# Reshaping a minibinder for the STAS domain of RsbRB

The target was the STAS domain of the RsbT co-antagonist protein RsbRB from Bacillus subtilis, and the starting design was a helical minibinder of 83 residues. Nothing here was measured at the bench: every structure and outcome is a computed prediction.

Target sequence: SSPVITLSKSTALLPLVGDIDTERAKFILENTLQACAKRRVEHLLIDLSGVVVVDTMVAHQIFKLIEALNLIGVRSTLSGIRPEIAQTAVQLGIDFSNITIKTNLAQALNYH

Starting design: MEEEEEKEEFVEEMIEEAEGMSEEELKQFLRDILKEHGDPDLADEYVEGMFPNGEVWEMVKKNPHEYLRRIFYFIALLIKAKQ

Predicted structure:
């Protein structure tokens, strides 16, 4: 699993690594949402740099998590986004208004 | 506020510029934008990632304004990520 790592009182990190199938993605996202709510996280950094292949179903789960976090007042920053998700982002029409994107995790850590 | 308005203006301006383009013209236009304003080392990969199999292009043909908007929102975010 990919645990949610506390960085500060208001900021956490979700490092996604390795091969993630749809069922594992659902479990990780549910646990992440609960952890963010319980800890009263205001910002979640989601790092994708450890995931080389992202299929459409996993990408959908990631965007579902971002939307759910937004509904509870948690802002998301994505880092390490690979070109493989570009098609999915356009096809799904995800609302990017509350999503910040950074080239890599180091930049995401310095942003907040 | 100013950044969101600048992003919206950029997106609307790019939609107007892109209407009527062929698939290859649009891909080259996107490459040129990312090479100039984004990460030039990744520009080709992002554009190829958007159009791997013709599905996005079919969406653009059916509803140009909506899908061009989605494309240019993603382009704007990639540009901002580089800043």
């Amino acid at each position: 699993s990919s645990p949610v790592i506390t960085l500060s009182k208001s900021t956490a990190l979700l490092p996604l690594v390795g091969d993630i199938d749809t069922e594992r993605a659902k479990f990780i996202l549910e646990n992440t949402l609960q952890a963010c709510a319980k800890r009263r996280v205001e910002h979640l950094l989601i790092d994708l740099s450890g995931v080389v292949v992202v299929d459409t179903m996993v990408a959908h789960q990631i965007f579902k998590l971002i939307e759910a976090l937004n509904l509870i007042g948690v802002r998301s920053t994505l880092s390490g986004i690979r070109p493989e998700i570009a098609q999915t982002a356009v096809q799904l029409g995800i609302d990017f208004s509350n999503i910040t994107i950074k080239t890599n995790l180091a930049q995401a850590l310095n942003y907040h | 506020m100013e950044e969101e308005e600048e992003k919206e203006e950029f997106v609307e301006e790019m939609i107007e510029e892109a209407e009527g383009m062929s698939e290859e013209e649009l891909k080259q236009f996107l490459r040129d934008i990312l090479k100039e304003h984004g990460d030039p080392d990744l520009a080709d990969e992002y554009v190829e990632g958007m159009f791997p199999n013709g599905e996005v292009w079919e969406m653009v043909k059916k509803n140009p304004h909506e899908y061009l908007r989605r494309i240019f929102y993603f382009i704007a975010l990639l540009i901002k990520a580089k800043q």

The binder sat on the target through its third and fifth helices. On helix 3, Tyr46 hydrogen-bonded to the backbone of target Ile81 and, with Glu45, rested against target Pro83. Binder Met50 touched target Ala86, while binder Gly49, Asn53 and Glu55 hydrogen-bonded to target Gln87. On helix 5, Arg70 bonded to the backbone of target Val90 and Gln91, and Phe74 lay against target Ala86, Ala89 and Phe96. Further along that helix, Leu77 met target Phe96 and Ile101, and Ala81 sat beside target residues Ile101 to Thr103.

Each mutant was made from the best design so far, the incumbent, and compared with it. Residues below belong to the binder unless marked as the target's.

1. Changing tyrosine 46 to phenylalanine, methionine 50 to lysine, asparagine 53 to alanine and lysine 82 to alanine was predicted to be deleterious. The mutant could not be placed confidently. Phenylalanine lacks the hydroxyl for the bond to target Ile81, and lysine brought charge to a position that had touched nonpolar target Ala86, so either may have contributed.

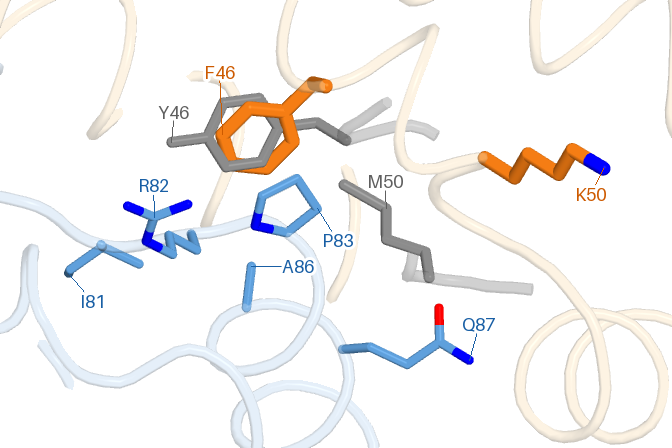
Tyrosine 46 to phenylalanine and methionine 50 to lysine, with old side chains in gray, new ones in orange, and target Ile81, Pro83 and Ala86 in blue. Only one of the repeated predictions is pictured each time, with dashes for its possible hydrogen bonds; the text counts only contacts that most of the models share.

2. Glutamate 4 to lysine, valine 56 to serine, phenylalanine 74 to valine and alanine 81 to threonine gave a large predicted loss. No reliable arrangement emerged. Valine probably could not span the hydrophobic patch that Phe74 had covered, and threonine may have crowded the target strand beside position 81.

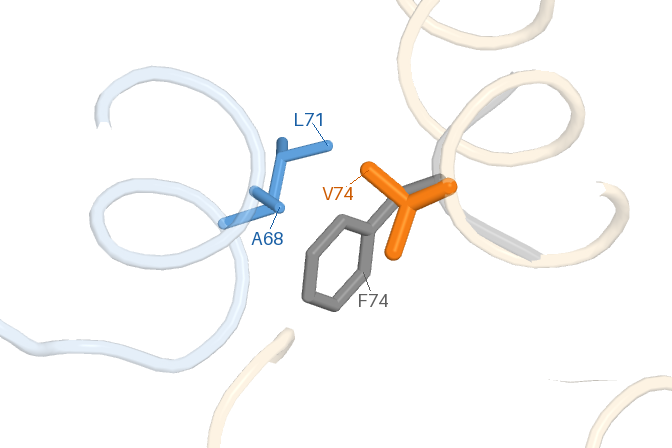
Phenylalanine 74 to valine with target Ala68 and Leu71, the old binder overlaid on the new pose.

3. The mutant with glutamate 45 to isoleucine, methionine 50 to glutamine and arginine 70 to valine was far inferior by the score. Its position on the target was uncertain. Arg70 had hydrogen-bonded to the backbone at the end of a target helix, which a valine side chain cannot do, making this a plausible cause.

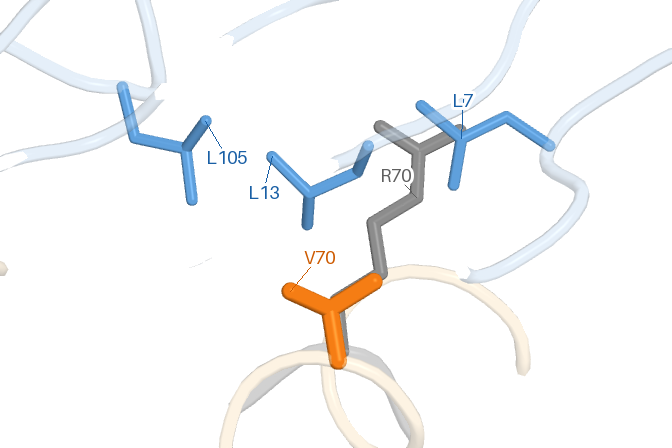
Arginine 70 to valine with target Leu7, Leu13 and Leu105, the old binder overlaid on the new pose.

4. Leucine 42 to arginine with proline 52 to lysine was predicted to be neutral. Arg42 reached target Pro83, where leucine had made no lasting contact, but Lys52 only grazed target Gln87, against which proline had packed. Gly49 and Glu55 also lost their hydrogen bonds to that glutamine. Gains and losses apparently cancelled, and the starting design remained the incumbent.

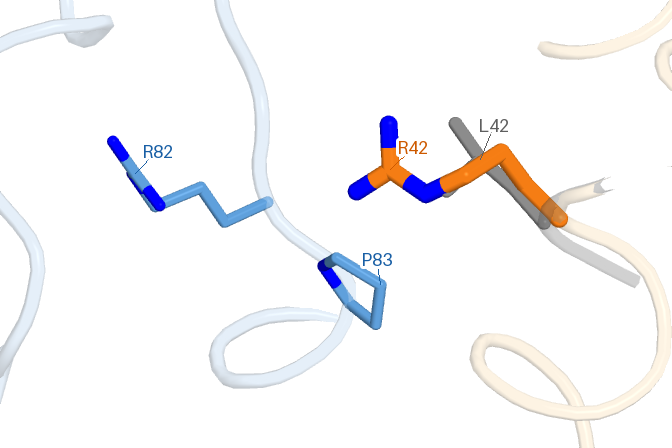
Leucine 42 to arginine with target Arg82 and Pro83.

5. Glutamate 45 to aspartate, glycine 49 to alanine and tryptophan 57 to asparagine produced a predicted gain. Asp45 stayed against target Pro83, and Ala49 joined it there while keeping a backbone hydrogen bond to target Gln87. Asn57 touched target Gln91, whereas tryptophan had had no steady partner. Alanine favors helices more than glycine does, and its methyl group suits a proline ring, which may explain part of the gain. All three changes were kept.

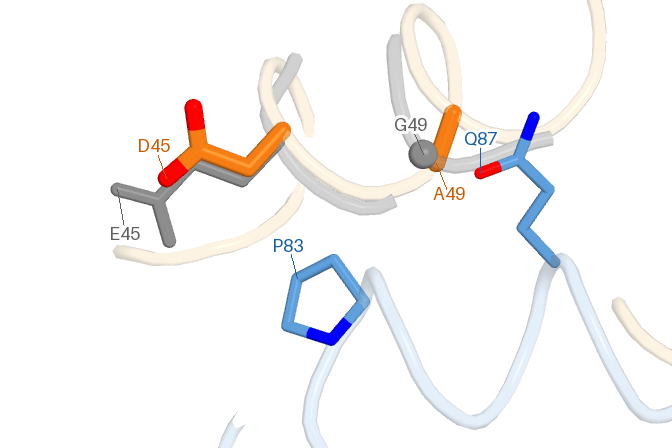
Glycine 49 to alanine and glutamate 45 to aspartate with target Pro83 and Gln87.

6. Aspartate 45 to glutamate with tyrosine 46 to tryptophan was predicted to be strongly deleterious. Tryptophan still covered target Pro83 and Ala86 but lost the hydrogen bond to target Ile81. The longer Glu45 came close to target Glu84, where like charges may have repelled. Bonds from Ala49 to target Gln87 and from Arg70 to target Gln91 also disappeared.

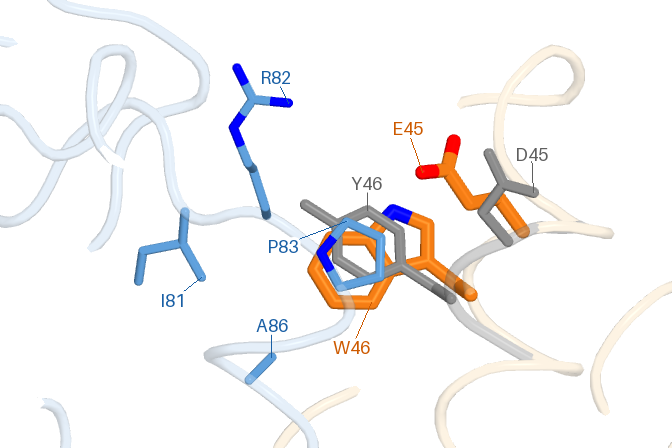
Tyrosine 46 to tryptophan and aspartate 45 to glutamate with target Ile81, Pro83 and Ala86.

7. With glutamate 4 to asparagine and phenylalanine 10 to leucine, the design was slightly superior by the score and became the incumbent. Position 4 still touched target Ser97, and position 10 had no steady target contact in either form. At target Thr103, Lys82 gained packing while Ala81 lost a bond between backbones. These contacts offered no clear explanation.

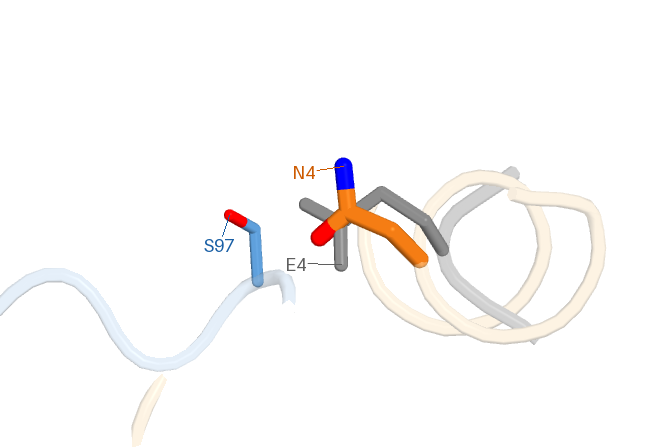
Glutamate 4 to asparagine with target Ser97.

8. Histidine 37 to lysine, proline 52 to lysine and asparagine 53 to valine were together predicted to be beneficial, and were carried forward. Asn53 had by now lost steady contact with the target, whereas valine settled against target Gln87 and Gln91. Positions 37 and 52 made little or no contact before or after. Valine's packing on the glutamines is thus a plausible contributor, although Ala81 also regained its backbone bond to target Thr103.

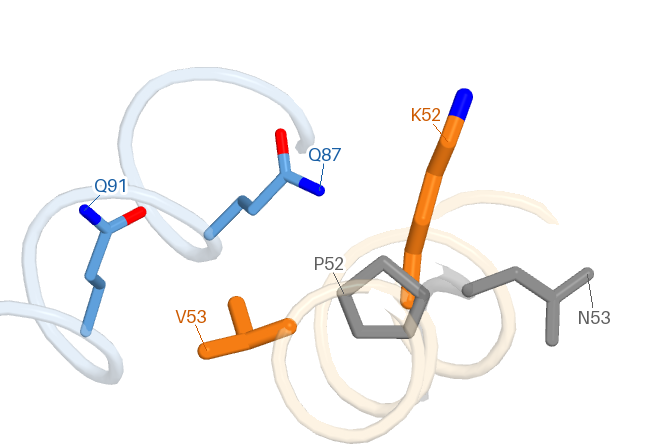
Asparagine 53 to valine and proline 52 to lysine with target Gln87 and Gln91, the old binder overlaid on the new pose.

9. Asparagine 4 to glutamate, leucine 42 to glutamate, tyrosine 46 to tryptophan and valine 53 to asparagine led to a large predicted loss. Tryptophan again packed broadly without bonding to target Ile81, and Asn53 gave up valine's packing on the target glutamines. Glu42 had no steady partner. A new hydrogen bond from Glu4 to target Ser97 evidently did not compensate.

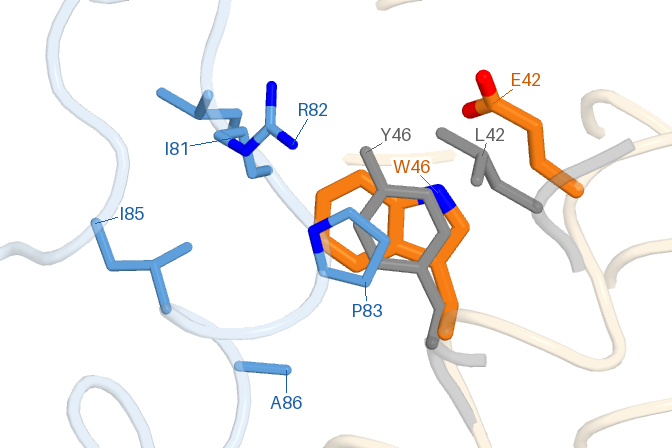
Tyrosine 46 to tryptophan and leucine 42 to glutamate with target Ile81, Arg82, Pro83 and Ala86.

10. Tyrosine 46 to leucine, isoleucine 71 to valine and glutamine 83 to tyrosine left the design far inferior by the score. There was no trustworthy pose to inspect. Leucine offers neither tyrosine's ring nor its hydroxyl, and shortening Ile71 may have loosened its contact with target Val90.

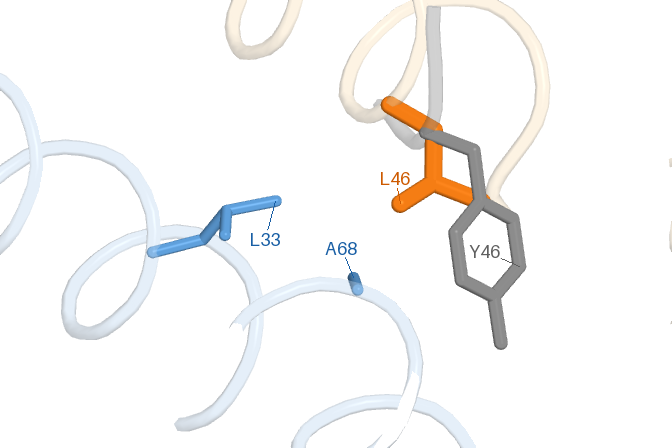
Tyrosine 46 to leucine with target Leu33 and Ala68, the old binder overlaid on the new pose.

11. Combining lysine 7 to arginine, aspartate 45 to glutamate, tyrosine 46 to phenylalanine and valine 53 to asparagine was predicted to be strongly deleterious. Phe46 kept the ring's contacts with target Arg82, Pro83 and Ala86 but lost the bond to target Ile81, suggesting that the hydroxyl mattered. However, Asn53 also only brushed the target glutamines, and position 7 moved its hydrogen bonding from target Phe96 to Ser97.

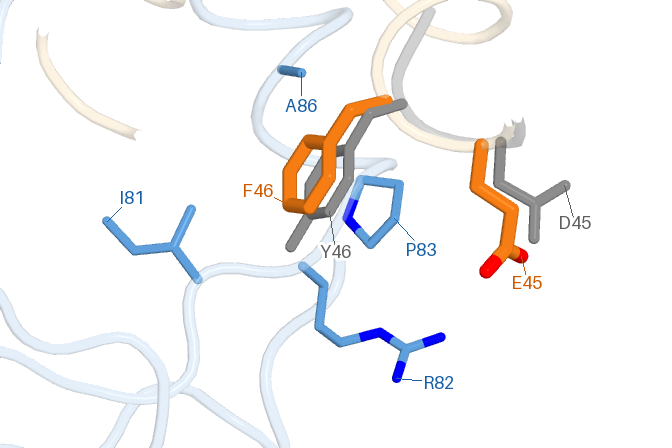
Tyrosine 46 to phenylalanine and aspartate 45 to glutamate with target Ile81, Pro83 and Ala86.

12. Lysine 7 to tryptophan, tyrosine 46 to leucine and tyrosine 73 to threonine brought a large predicted loss. The binder's placement became doubtful. Lys7 had bonded to the backbone of target Phe96 and Tyr73 had leaned on the same residue, so this mutant probably disturbed that patch as well as the one under Tyr46.

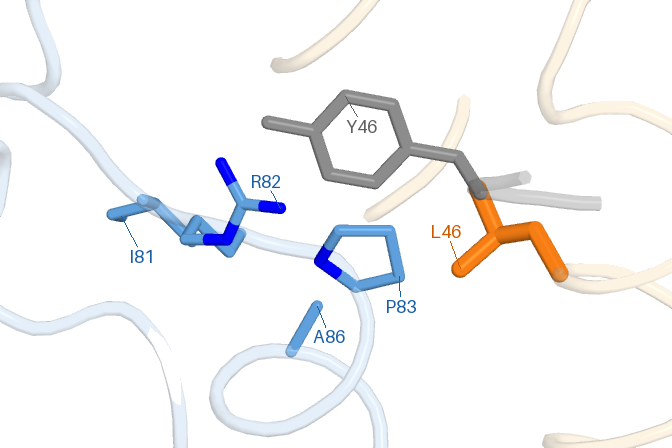
Tyrosine 46 to leucine with target Ile81, Arg82, Pro83 and Ala86.

13. The mutant carrying asparagine 4 to threonine, arginine 70 to tryptophan and leucine 77 to tyrosine was far inferior by the score. It found no convincing position on the target. A rigid tryptophan seems unlikely to reproduce arginine's bonds to target Val90 and Gln91, and tyrosine may have been too bulky beside target Phe96.

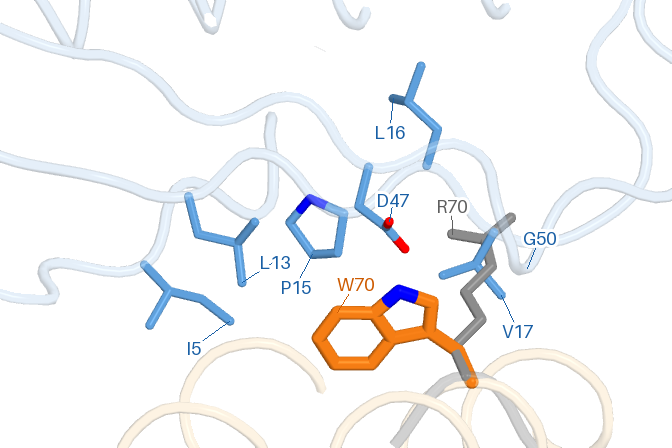
Arginine 70 to tryptophan with target Leu13, Pro15 and Val17, the old binder overlaid on the new pose.

14. Lysine 7 to arginine, isoleucine 15 to alanine, methionine 50 to leucine and glutamate 66 to isoleucine gave a slight predicted gain and a new incumbent. Arg7 kept lysine's bond to the backbone of target Phe96 and also reached that of target Ile99, as its broad guanidinium group allows. Leu50 preserved methionine's packing on target Ala86 and Val90, while positions 15 and 66 stayed out of steady contact. The added bond may have helped, though arginine had not formed it in mutant 11.

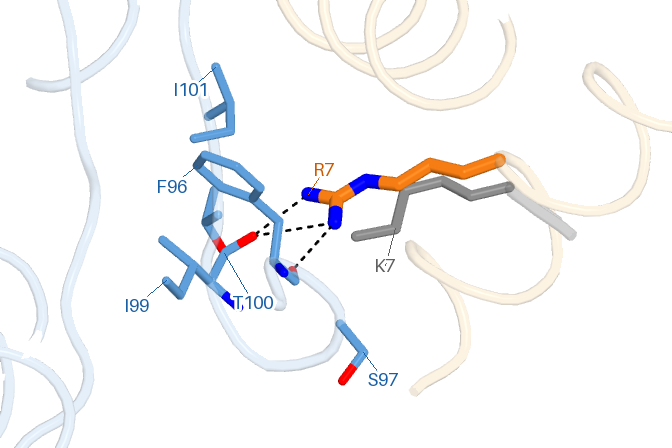
Lysine 7 to arginine with target Phe96, Ser97 and Ile99.

15. Changing asparagine 4 to leucine, phenylalanine 74 to leucine and alanine 81 to tyrosine was predicted to be highly deleterious. The modelled complex was too uncertain to interpret. Leucine may have underfilled the space between target Ala86, Val90 and Phe96, while tyrosine may have blocked the close backbone approach to target Thr103.

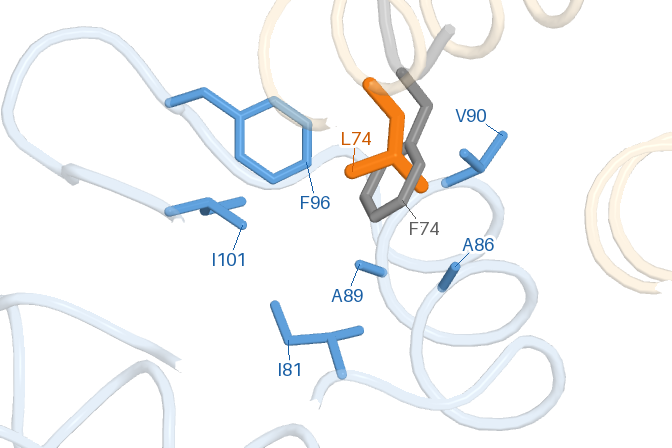
Phenylalanine 74 to leucine with target Ala86, Val90 and Phe96.

16. Asparagine 4 to glutamate with arginine 7 to leucine was inferior by the score. Leucine lost arginine's bonds to the backbone of target Phe96 and Ile99 and found no contact in their place. Glu4 only skimmed target Ser97, where asparagine had packed. Helix 1 thus largely let go of this target loop, a likely reason for the loss.

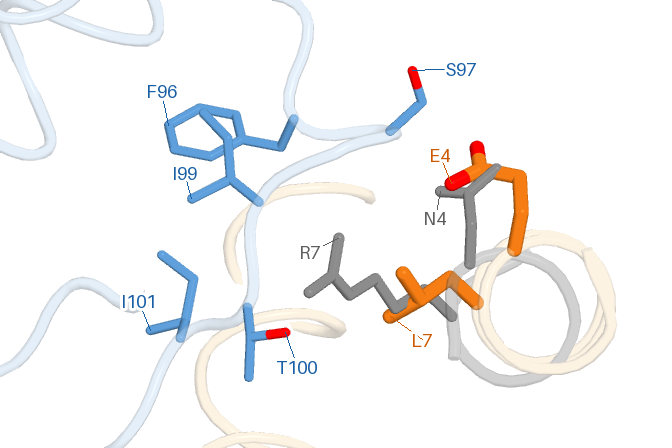
Arginine 7 to leucine and asparagine 4 to glutamate with target Phe96, Ser97 and Ile99.

17. Glutamate 3 to leucine, aspartate 45 to methionine and leucine 77 to tryptophan resulted in a large predicted loss. No dependable pose was found. Asp45 had rested on target Pro83 and Leu77 on target Phe96. As in mutant 13, a large ring at position 77 may not have fitted.

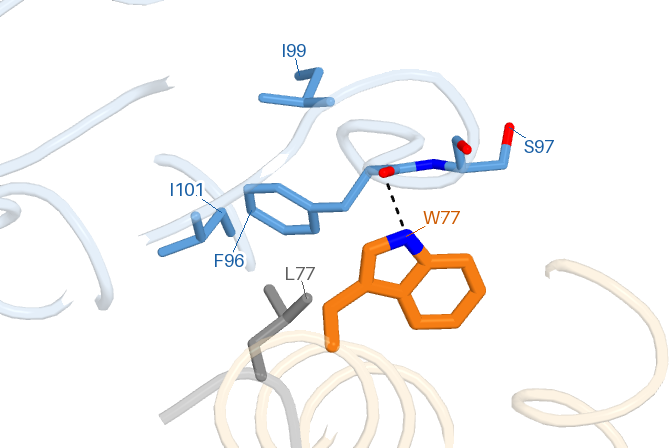
Leucine 77 to tryptophan with target Phe96, Ile99 and Ile101.

The best design was mutant 14, which also carried the changes from mutants 5, 7 and 8. It was far superior to the starting design by the score, and its interface was predicted with confidence.

Final design: MEENEEREELVEEMAEEAEGMSEEELKQFLRDILKEKGDPDLADDYVEALFKVGEVNEMVKKNPHIYLRRIFYFIALLIKAKQ

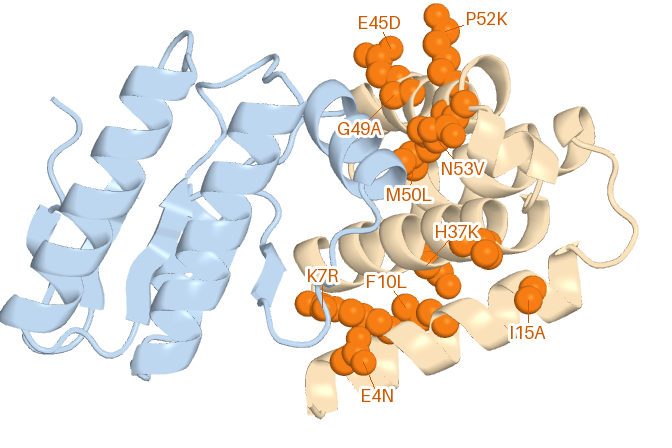
The final complex, with the target in pale blue, the binder in pale orange and side chains that differ from the start as orange spheres.

Because changes always came in groups, the preferences at single positions are inferences. The predictions favored a binder that combined nonpolar packing with hydrogen bonds to the target's backbone. Tyr46 did both, covering target Pro83 and Ala86 while bonding to target Ile81. Long hydrogen-bond donors suited position 70, facing target Val90 and Gln91, and position 7, facing target Phe96 and Ile99, with arginine serving at both.

Around these, the predictions favored an aromatic ring at 74, medium hydrophobic side chains at 50 and 77, valine at 53, a short aspartate at 45 and a small alanine at 49 and 81. They argued against replacing Tyr46, even with another aromatic residue, and against hydrophobic substitutes at 7 or 70, a smaller side chain at 74, or added bulk at 77 or 81.